Engineer: The target is the C-terminal domain of a bacterial GreA/GreB transcription elongation factor.

Target sequence: MESLNKALVLAHIQKTLDEELAVLTRGARASFAAATDPDSRAENKYDTRTLEASYVARGQAQRVQELQSAIHLFQALTQETSSSPSIQLGSFILLDEDQYYFMGPGAGGTEITLDGKEILVITPASPLGKKLMGKRVGDRVEHRPGMGFRITLVE

Starting minibinder: SSYLTEEERSFARAEAYLAEFRREVERIGPDNVDLVEALMEEFERRFRGKLTPADEAYVKREFRSVLY

Predicted complex (target, then binder):
């Protein structure tokens, strides 16, 4: 079995975010079309269908913007990536022998599967991310009281 | 509402679930990892079958971001 590498992990994260963006963008376009359809466009304040479609379209647009920002940050990270023995933005991390994390600039909570291993994006501001920032191989971290994990890889 | 497409209704439900979840996490406190995870499981049961696969993935990612 081949070892995971950071470049492949980053590529899969970006692919996952791009796919989500494509799906959400298609939905946003459909909602926008419904909100601006001449047959359904609100000409008075009592047309609730057009108003409801407008609210959905705005929410979807906000989500699209968030994904686009995260994708841009990941692209910038890929071009500036350097190795460090201390966990920092862009680090690929293993806790014990079986918990893989990527310290990302956004999109915390994104999960990918690569070579049968689940990898979770975390951010420096998240509860686990805060505890990991600056740590090194051999250090311990406790996410739950009484449950410590050892950092066994930092790339 | 009945005027929206299924996809639009799914997105609206996803946003509502997220808003409620975030309010509950604020009340419990995010440091109570076991309680927050139990809350995630409760919400997953509540939205089962009511969201598109894309919206379900979105909601689950936002849930995880609270702890991770």
């Amino acid at each position: 079995m081949e070892s995971l590498n950071k470049a492949l992990v980053l590529a899969h994260i970006q692919k996952t975010l791009d796919e989500e963006l494509a799906v959400l963008t298609r939905g946003a376009r459909a909602s926008f079309a419904a909100a601006t359809d001449p047959d359904s466009r609100a000409e008075n304040k009592y047309d609730t269908r057009t108003l409801e479609a407008s609210y959905v379209a705005r929410g979807q647009a906000q989500r699209v913007q968030e994904l686009q920002s995260a994708i841009h940050l990941f692209q910038a990270l890929t071009q500036e990536t350097s190795s460090s023995p201390s966990i920092q933005l862009g680090s690929f991390i293993l806790l014990d022998e079986d918990q893989y994390y990527f310290m990302g600039p956004g999109a915390g909570g994104t999960e990918i599967t690569l070579d049968g291993k689940e990898i979770l994006v975390i951010t420096p501001a998240s509860p686990l991310g805060k505890k990991l920032m600056g740590k090194r191989v051999g250090d311990r971290v406790e996410h739950r009281p009484g449950m410590g994990f050892r950092i066994t890889l930092v790339e | 509402s009945s005027y929206l497409t299924e996809e639009e209704r799914s997105f609206a439900r996803a946003e509502a679930y997220l808003a409620e979840f975030r309010r509950e996490v604020e009340r419990i406190g995010p440091d109570n990892v076991d309680l927050v995870e139990a809350l995630m499981e409760e919400f997953e049961r509540r939205f089962r079958g009511k969201l598109t696969p894309a919206d379900e993935a979105y909601v689950k990612r936002e849930f995880r971001s609270v702890l991770y």

Analyst: All structures and outcomes here are computed predictions, with nothing measured in a lab.

Engineer: What happens with binder mutations E37D in helix 2 and S65R in helix 3?

Analyst: The candidate ranks far lower than the start, which remains our reference. Binder E37 forms a salt bridge with target R144, and the shorter aspartate apparently cannot reach it. R65 hydrogen-bonds to the backbone of target G108, where serine simply packed. The lost bridge is a plausible cause, but either mutation could contribute.

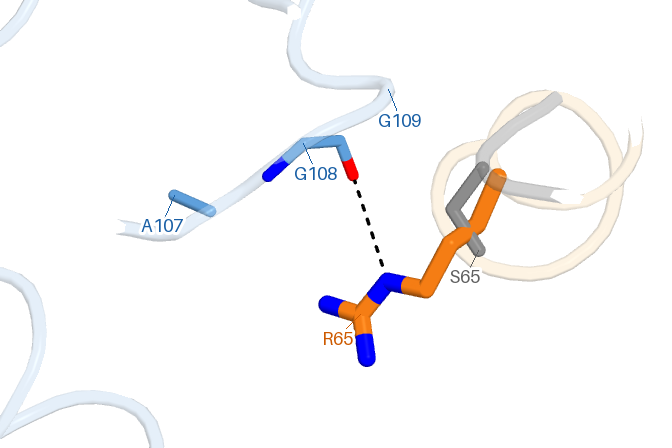
Binder S65R near target A107, G108 and G109, with the old side chain gray, the new one orange and target residues blue. Only one of the repeated predictions is pictured each time, with dashes for its possible hydrogen bonds; the text goes by what most predictions agree on, which may be fewer bonds.

Engineer: How about E8D in helix 1 with Y68F at the binder's C-terminus?

Analyst: Computed binding goes down sharply. In the reference, binder E8 hydrogen-bonds to target S31, while Y68 rests against target L120, L128 and H143. This candidate cannot be placed reliably, so it is unclear whether the shorter acid or the missing hydroxyl matters more.

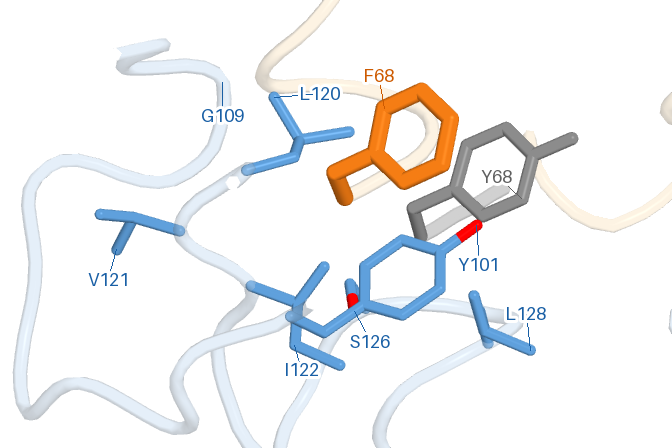
Binder Y68F with target Y101, L120, I122, S126 and L128.

Engineer: And L4G in the binder's opening loop, with F11M in helix 1?

Analyst: That pair is computed to be strongly unfavorable. Binder L4 originally touches target E52 and A53, and F11 lies against target L24, V56, G59 and Q60. No dependable pose emerges, though removing one side chain and replacing a rigid ring could both weaken packing.

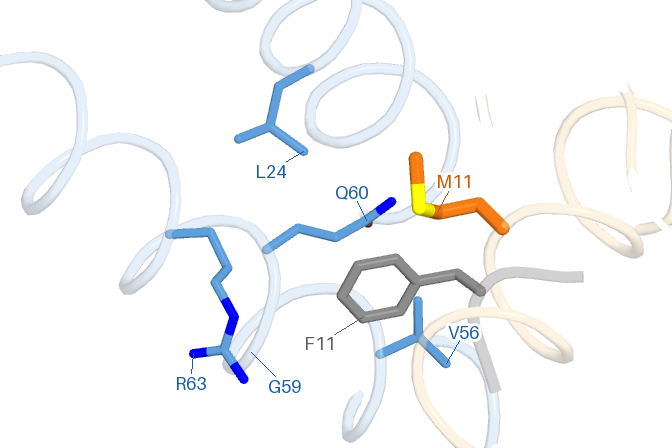
Binder F11M with target L24, V56, G59 and Q60.

Engineer: What if L4F is paired with D34E in helix 2?

Analyst: It ranks much lower. Phenylalanine adds bulk beside target E52 and A53, and glutamate lengthens an acid that pairs with target R144. Either might spoil the fit, but the binder's placement is too uncertain to tell.

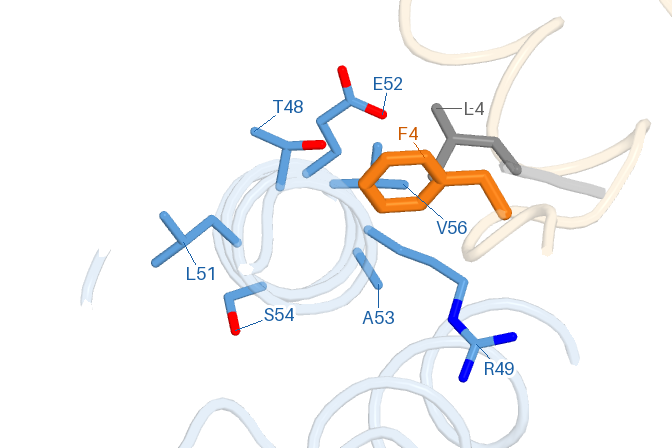
Binder L4F, overlaid on the reference pose, near target R49, E52 and A53.

Engineer: What do E37Q and the helix 3 mutation R61N do?

Analyst: The candidate is expected to be a weaker binder. The neutral amides give up two salt bridges, binder E37 to target R144 and binder R61 to target E20. In the new pose, Q37 meets target Y55 and N61 has no stable partner, suggesting that those charges help orient the binder.

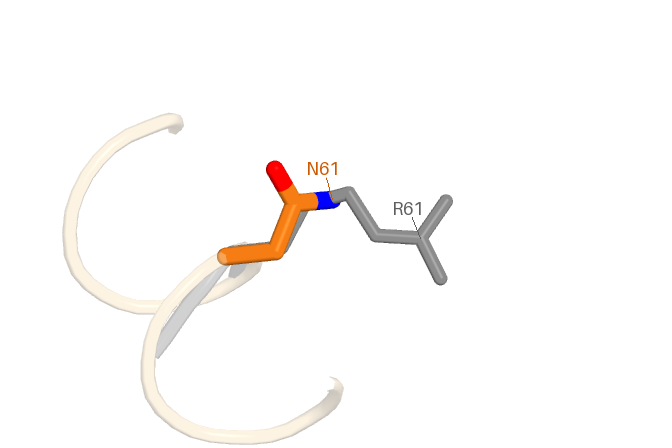
Binder R61N, with the old binder overlaid on the new pose and no target residue close enough to draw.

Engineer: How do Y58D and R61Q fare together in helix 3?

Analyst: Computed binding drops steeply. The binder loses both the ring that lies against target R63 and the positive charge facing target E20. Both losses may matter, but there is no trustworthy pose from which to read new contacts.

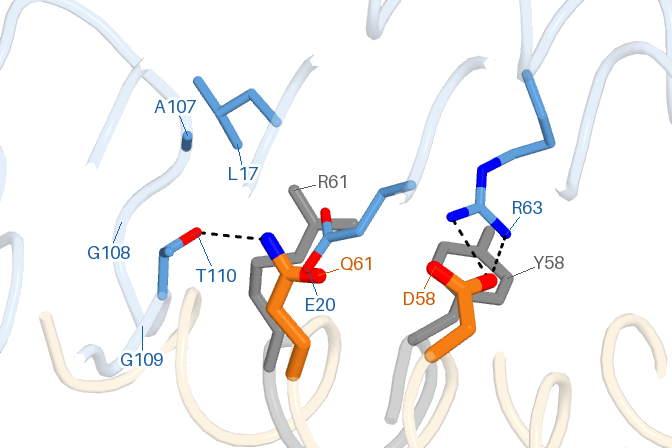
Binder R61Q and Y58D with target E20, R63, G109 and T110.

Engineer: What about V33N in helix 2 with Y58E?

Analyst: This ranks far below the reference. Binder V33 packs against target H143 and R144; asparagine keeps the R144 contact and hydrogen-bonds to the H143 backbone. E58 still touches target R63, but forms no salt bridge. Polar groups may be poor substitutes for the original packing at one or both sites.

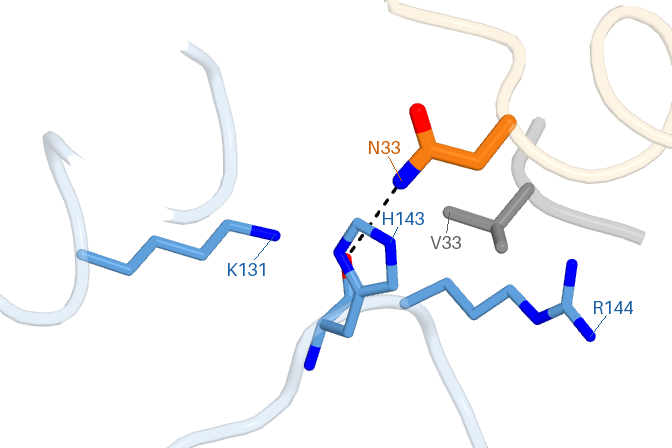
Binder V33N with target K131, H143 and R144.

Engineer: And P53S with Y58W, both in helix 3?

Analyst: This ranks higher and becomes the reference, carrying both mutations forward. Binder position 53 has no lasting target contact before or after. W58 lies against target R63 as tyrosine did, and its broader ring may suit arginine better. Binder Y68 also gains packing with target Y101 and I122 and a backbone hydrogen bond with T123. Neither mutation can take sole credit.

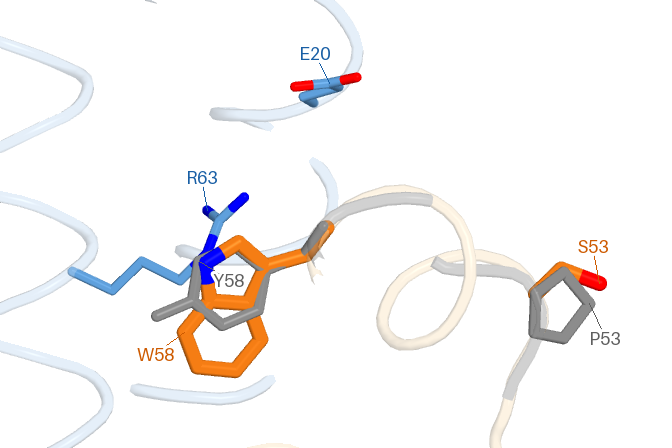
Binder Y58W and P53S with target E20 and R63.

Engineer: What comes of Y3F in the opening loop and A12L in helix 1?

Analyst: Computed binding goes up, and both mutations join the reference. Binder L12 reaches target Y55 and V56, where alanine made no steady contact, plausibly burying more nonpolar surface. F3 still touches target R49, though a backbone hydrogen bond to it disappears. Binder E15 and D55 gain salt bridges with target R63, while binder E8 leaves target S31. The two mutations' contributions cannot be separated.

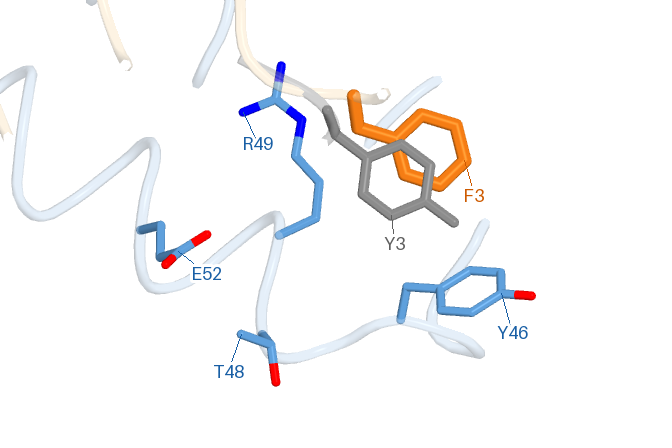
Binder Y3F with target Y46, T48, R49 and E52.

Engineer: Suppose helix 1 takes E7K and L12A?

Analyst: The result is computed to be highly unfavorable. Returning to alanine removes the packing against target Y55 and V56, and binder E15 loses its bridge to target R63. Neither residue at binder position 7 steadily touches the target, which points toward L12, although the charge reversal could act indirectly.

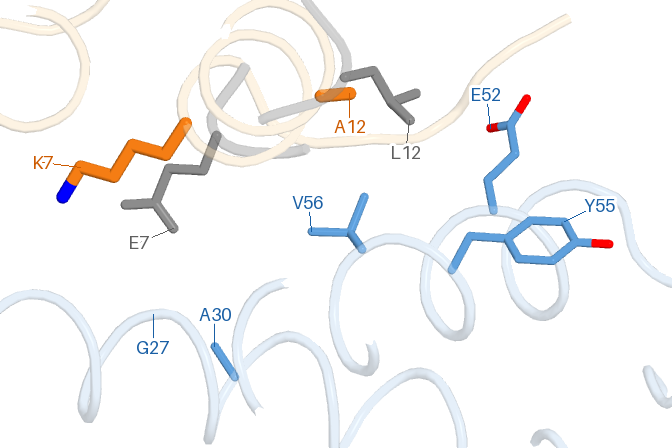
Binder L12A and E7K with target G27, A30, Y55 and V56.

Engineer: How does F11D do alongside L67W at the end of helix 3?

Analyst: A much weaker binder is expected. Binder D11 forms a salt bridge with target R63 and still touches V56, but loses the ring's contacts with target G59 and Q60. W67 keeps the backbone hydrogen bond to target L128 and adds contact with H143. These gains seem unable to replace the phenylalanine's packing, though tryptophan may have its own cost.

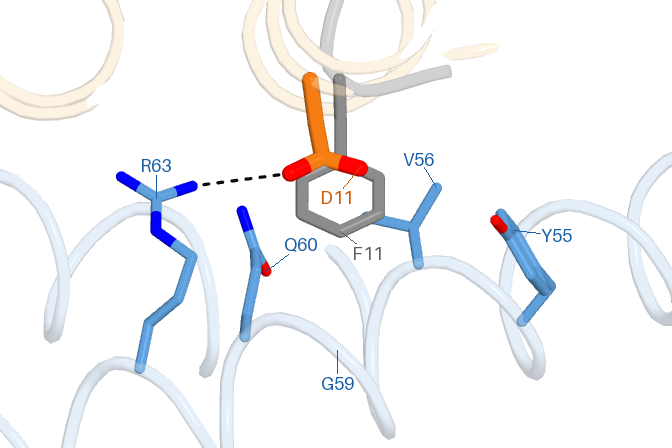
Binder F11D with target V56, G59, Q60 and R63.

Engineer: What about V33P and W58R?

Analyst: They rank far lower. Binder W58 contacts target L24, R63 and E66, whereas arginine meets target E20 and L24 and brings a positive charge near R63. P33 only grazes target R144 and may strain helix 2. The pose shifts, pulling binder E8 and F11 off target V56, perhaps partly through charge repulsion.

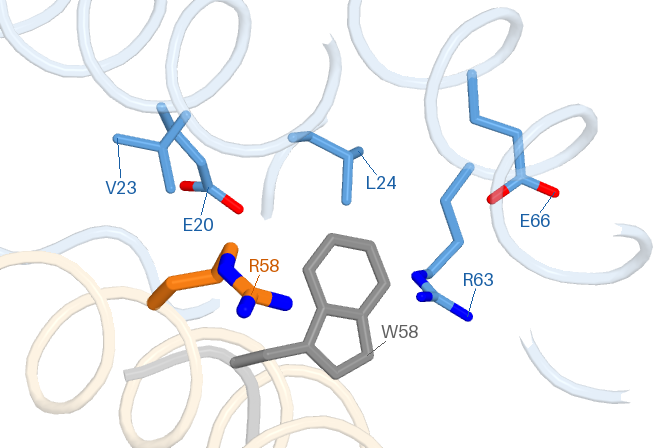
Binder W58R with target E20, L24, R63 and E66.

Engineer: And A54L in helix 3 with Y68Q?

Analyst: Computed binding falls a long way. Binder L54 packs against target V23 and L24, which alanine hardly reaches. Q68, however, keeps only target L120 from the ring's packing partners, losing Y101, I122, L128 and H143. It still makes backbone hydrogen bonds, so poorer filling of this largely hydrophobic pocket is the likelier problem.

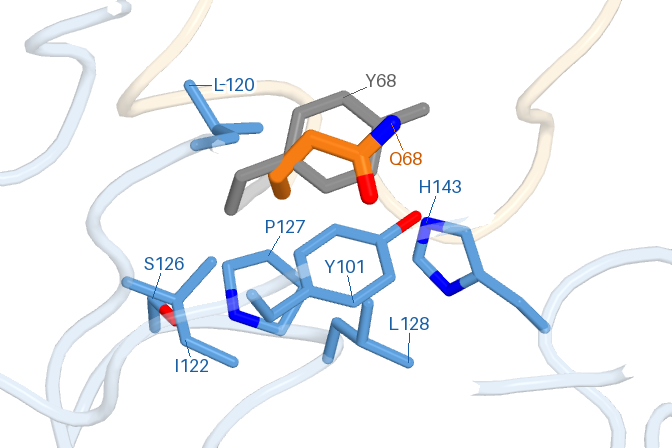
Binder Y68Q with target Y101, L120, I122, L128 and H143.

Engineer: What happens with E8K and L12R in helix 1?

Analyst: The pair is computed to be unfavorable. Binder K8 touches target E52 and V56 but loses the glutamate's salt bridge to target R49. R12 stays against target Y55 and pairs with E52, while giving up V56. The new bridge apparently does not repay those losses.

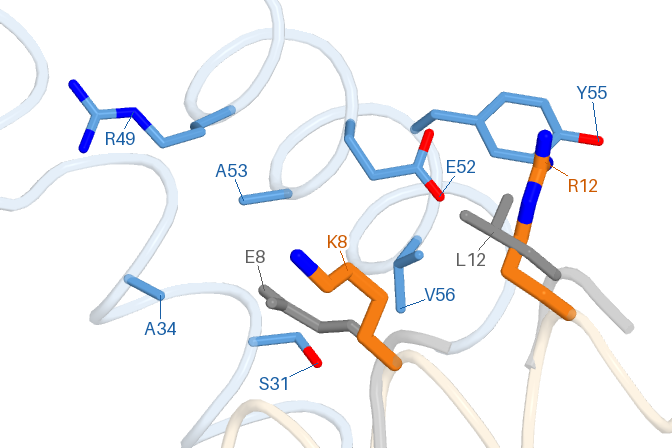
Binder E8K and L12R with target R49, E52, Y55 and V56.

Engineer: How does V33F with R61E compare?

Analyst: It ranks below the reference. Binder F33 retains valine's contacts with target H143 and R144. E61 still lies along target G109 and T110, but puts a negative charge beside target E20, the arginine's former partner. Exchanging attraction for repulsion probably contributes.

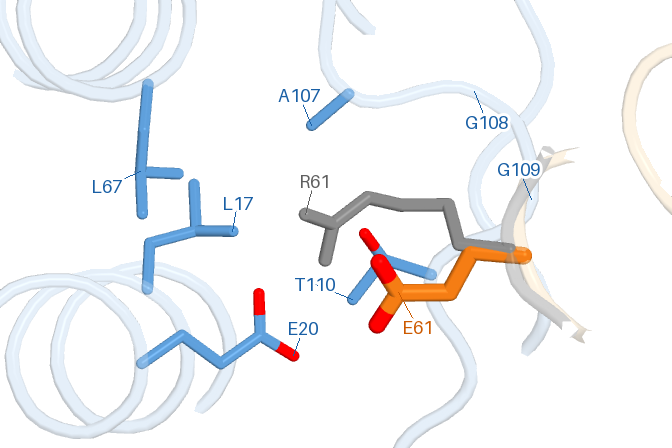
Binder R61E with target E20, G108, G109 and T110.

Engineer: And R61Y together with S65L?

Analyst: Computed binding goes down. Binder Y61 trades the bridge with target E20 for packing against target L67 and A107. L65 settles on target A107 and G108, in a region serine only brushed. The binder's own L67 and Y68 both lose contacts with target L128, so the added bulk may disturb the tail.

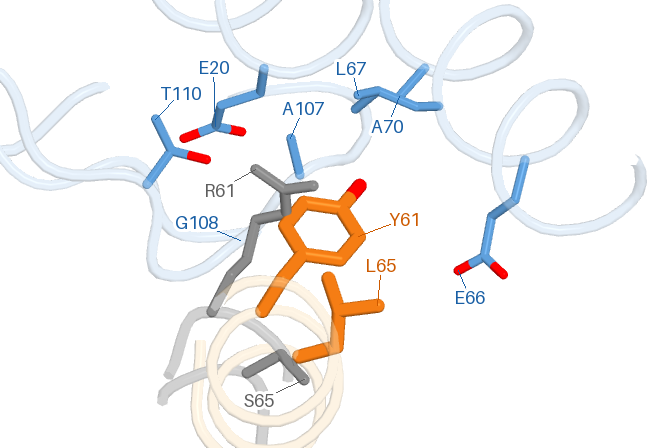
Binder R61Y and S65L with target E20, L67, A107 and G108.

Engineer: What do E15M in helix 1 and W58S give?

Analyst: This candidate is expected to bind far more weakly. Both positions let go of target R63: binder M15 touches target Q60 instead, and the small S58 touches target V23. The binder shifts, losing contacts with target E52 and V56, which suggests that the grip on R63 helps hold it in place.

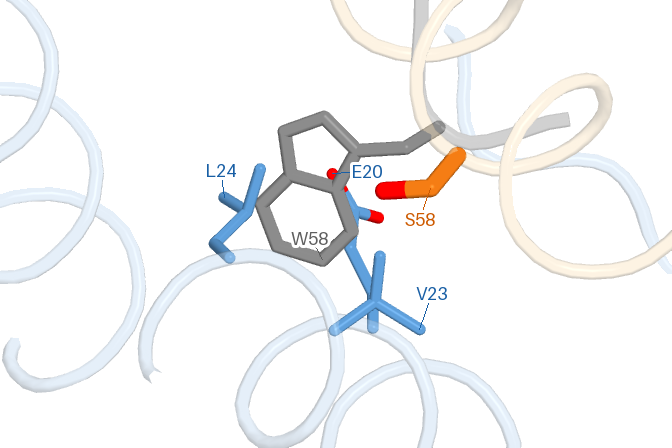
Binder W58S, with the old binder overlaid on the new pose, near target E20, V23 and L24.

Engineer: Which design is best overall?

Analyst: The one carrying Y3F, A12L, P53S and Y58W. It ranks far higher than the start and has a confidently predicted interface.

Its sequence is: SSFLTEEERSFLRAEAYLAEFRREVERIGPDNVDLVEALMEEFERRFRGKLTSADEAWVKREFRSVLY

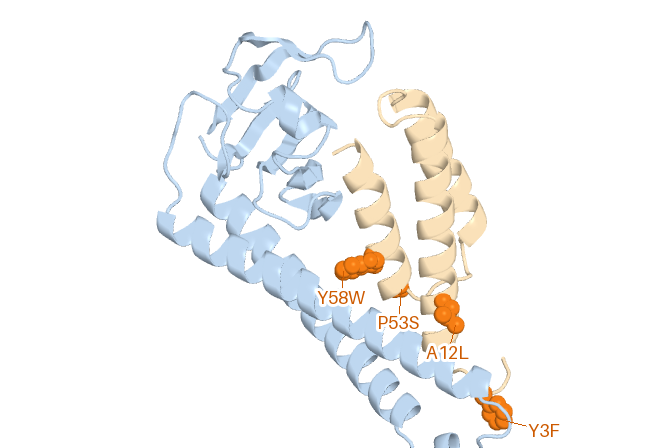
The final complex, with the target pale blue, the binder pale orange and side chains that differ from the start as orange spheres.

Engineer: So what does this target want from a binder?

Analyst: The predictions favor aromatic and hydrophobic packing bordered by matched charges, though paired mutations make each position's role an inference. Binder F11 and L12 cover the target helix around V56. A broad ring at binder position 58 lies against target R63, and binder Y68 fills the pocket around target I122 and L128, supported by backbone hydrogen bonds from binder positions 67 and 68.

Around those, the predictions favor binder R61 opposite target E20, and acids facing the target's arginines: E8 for R49, E15 and D55 for R63, and D34 and E37 for R144. They disfavor replacing the packing residues with small or polar ones, removing or reversing paired charges, and placing a positive charge beside target R63. Even conservative changes in acid length appear in much lower-ranked candidates, and a new salt bridge is no assurance of better computed binding when packing is lost.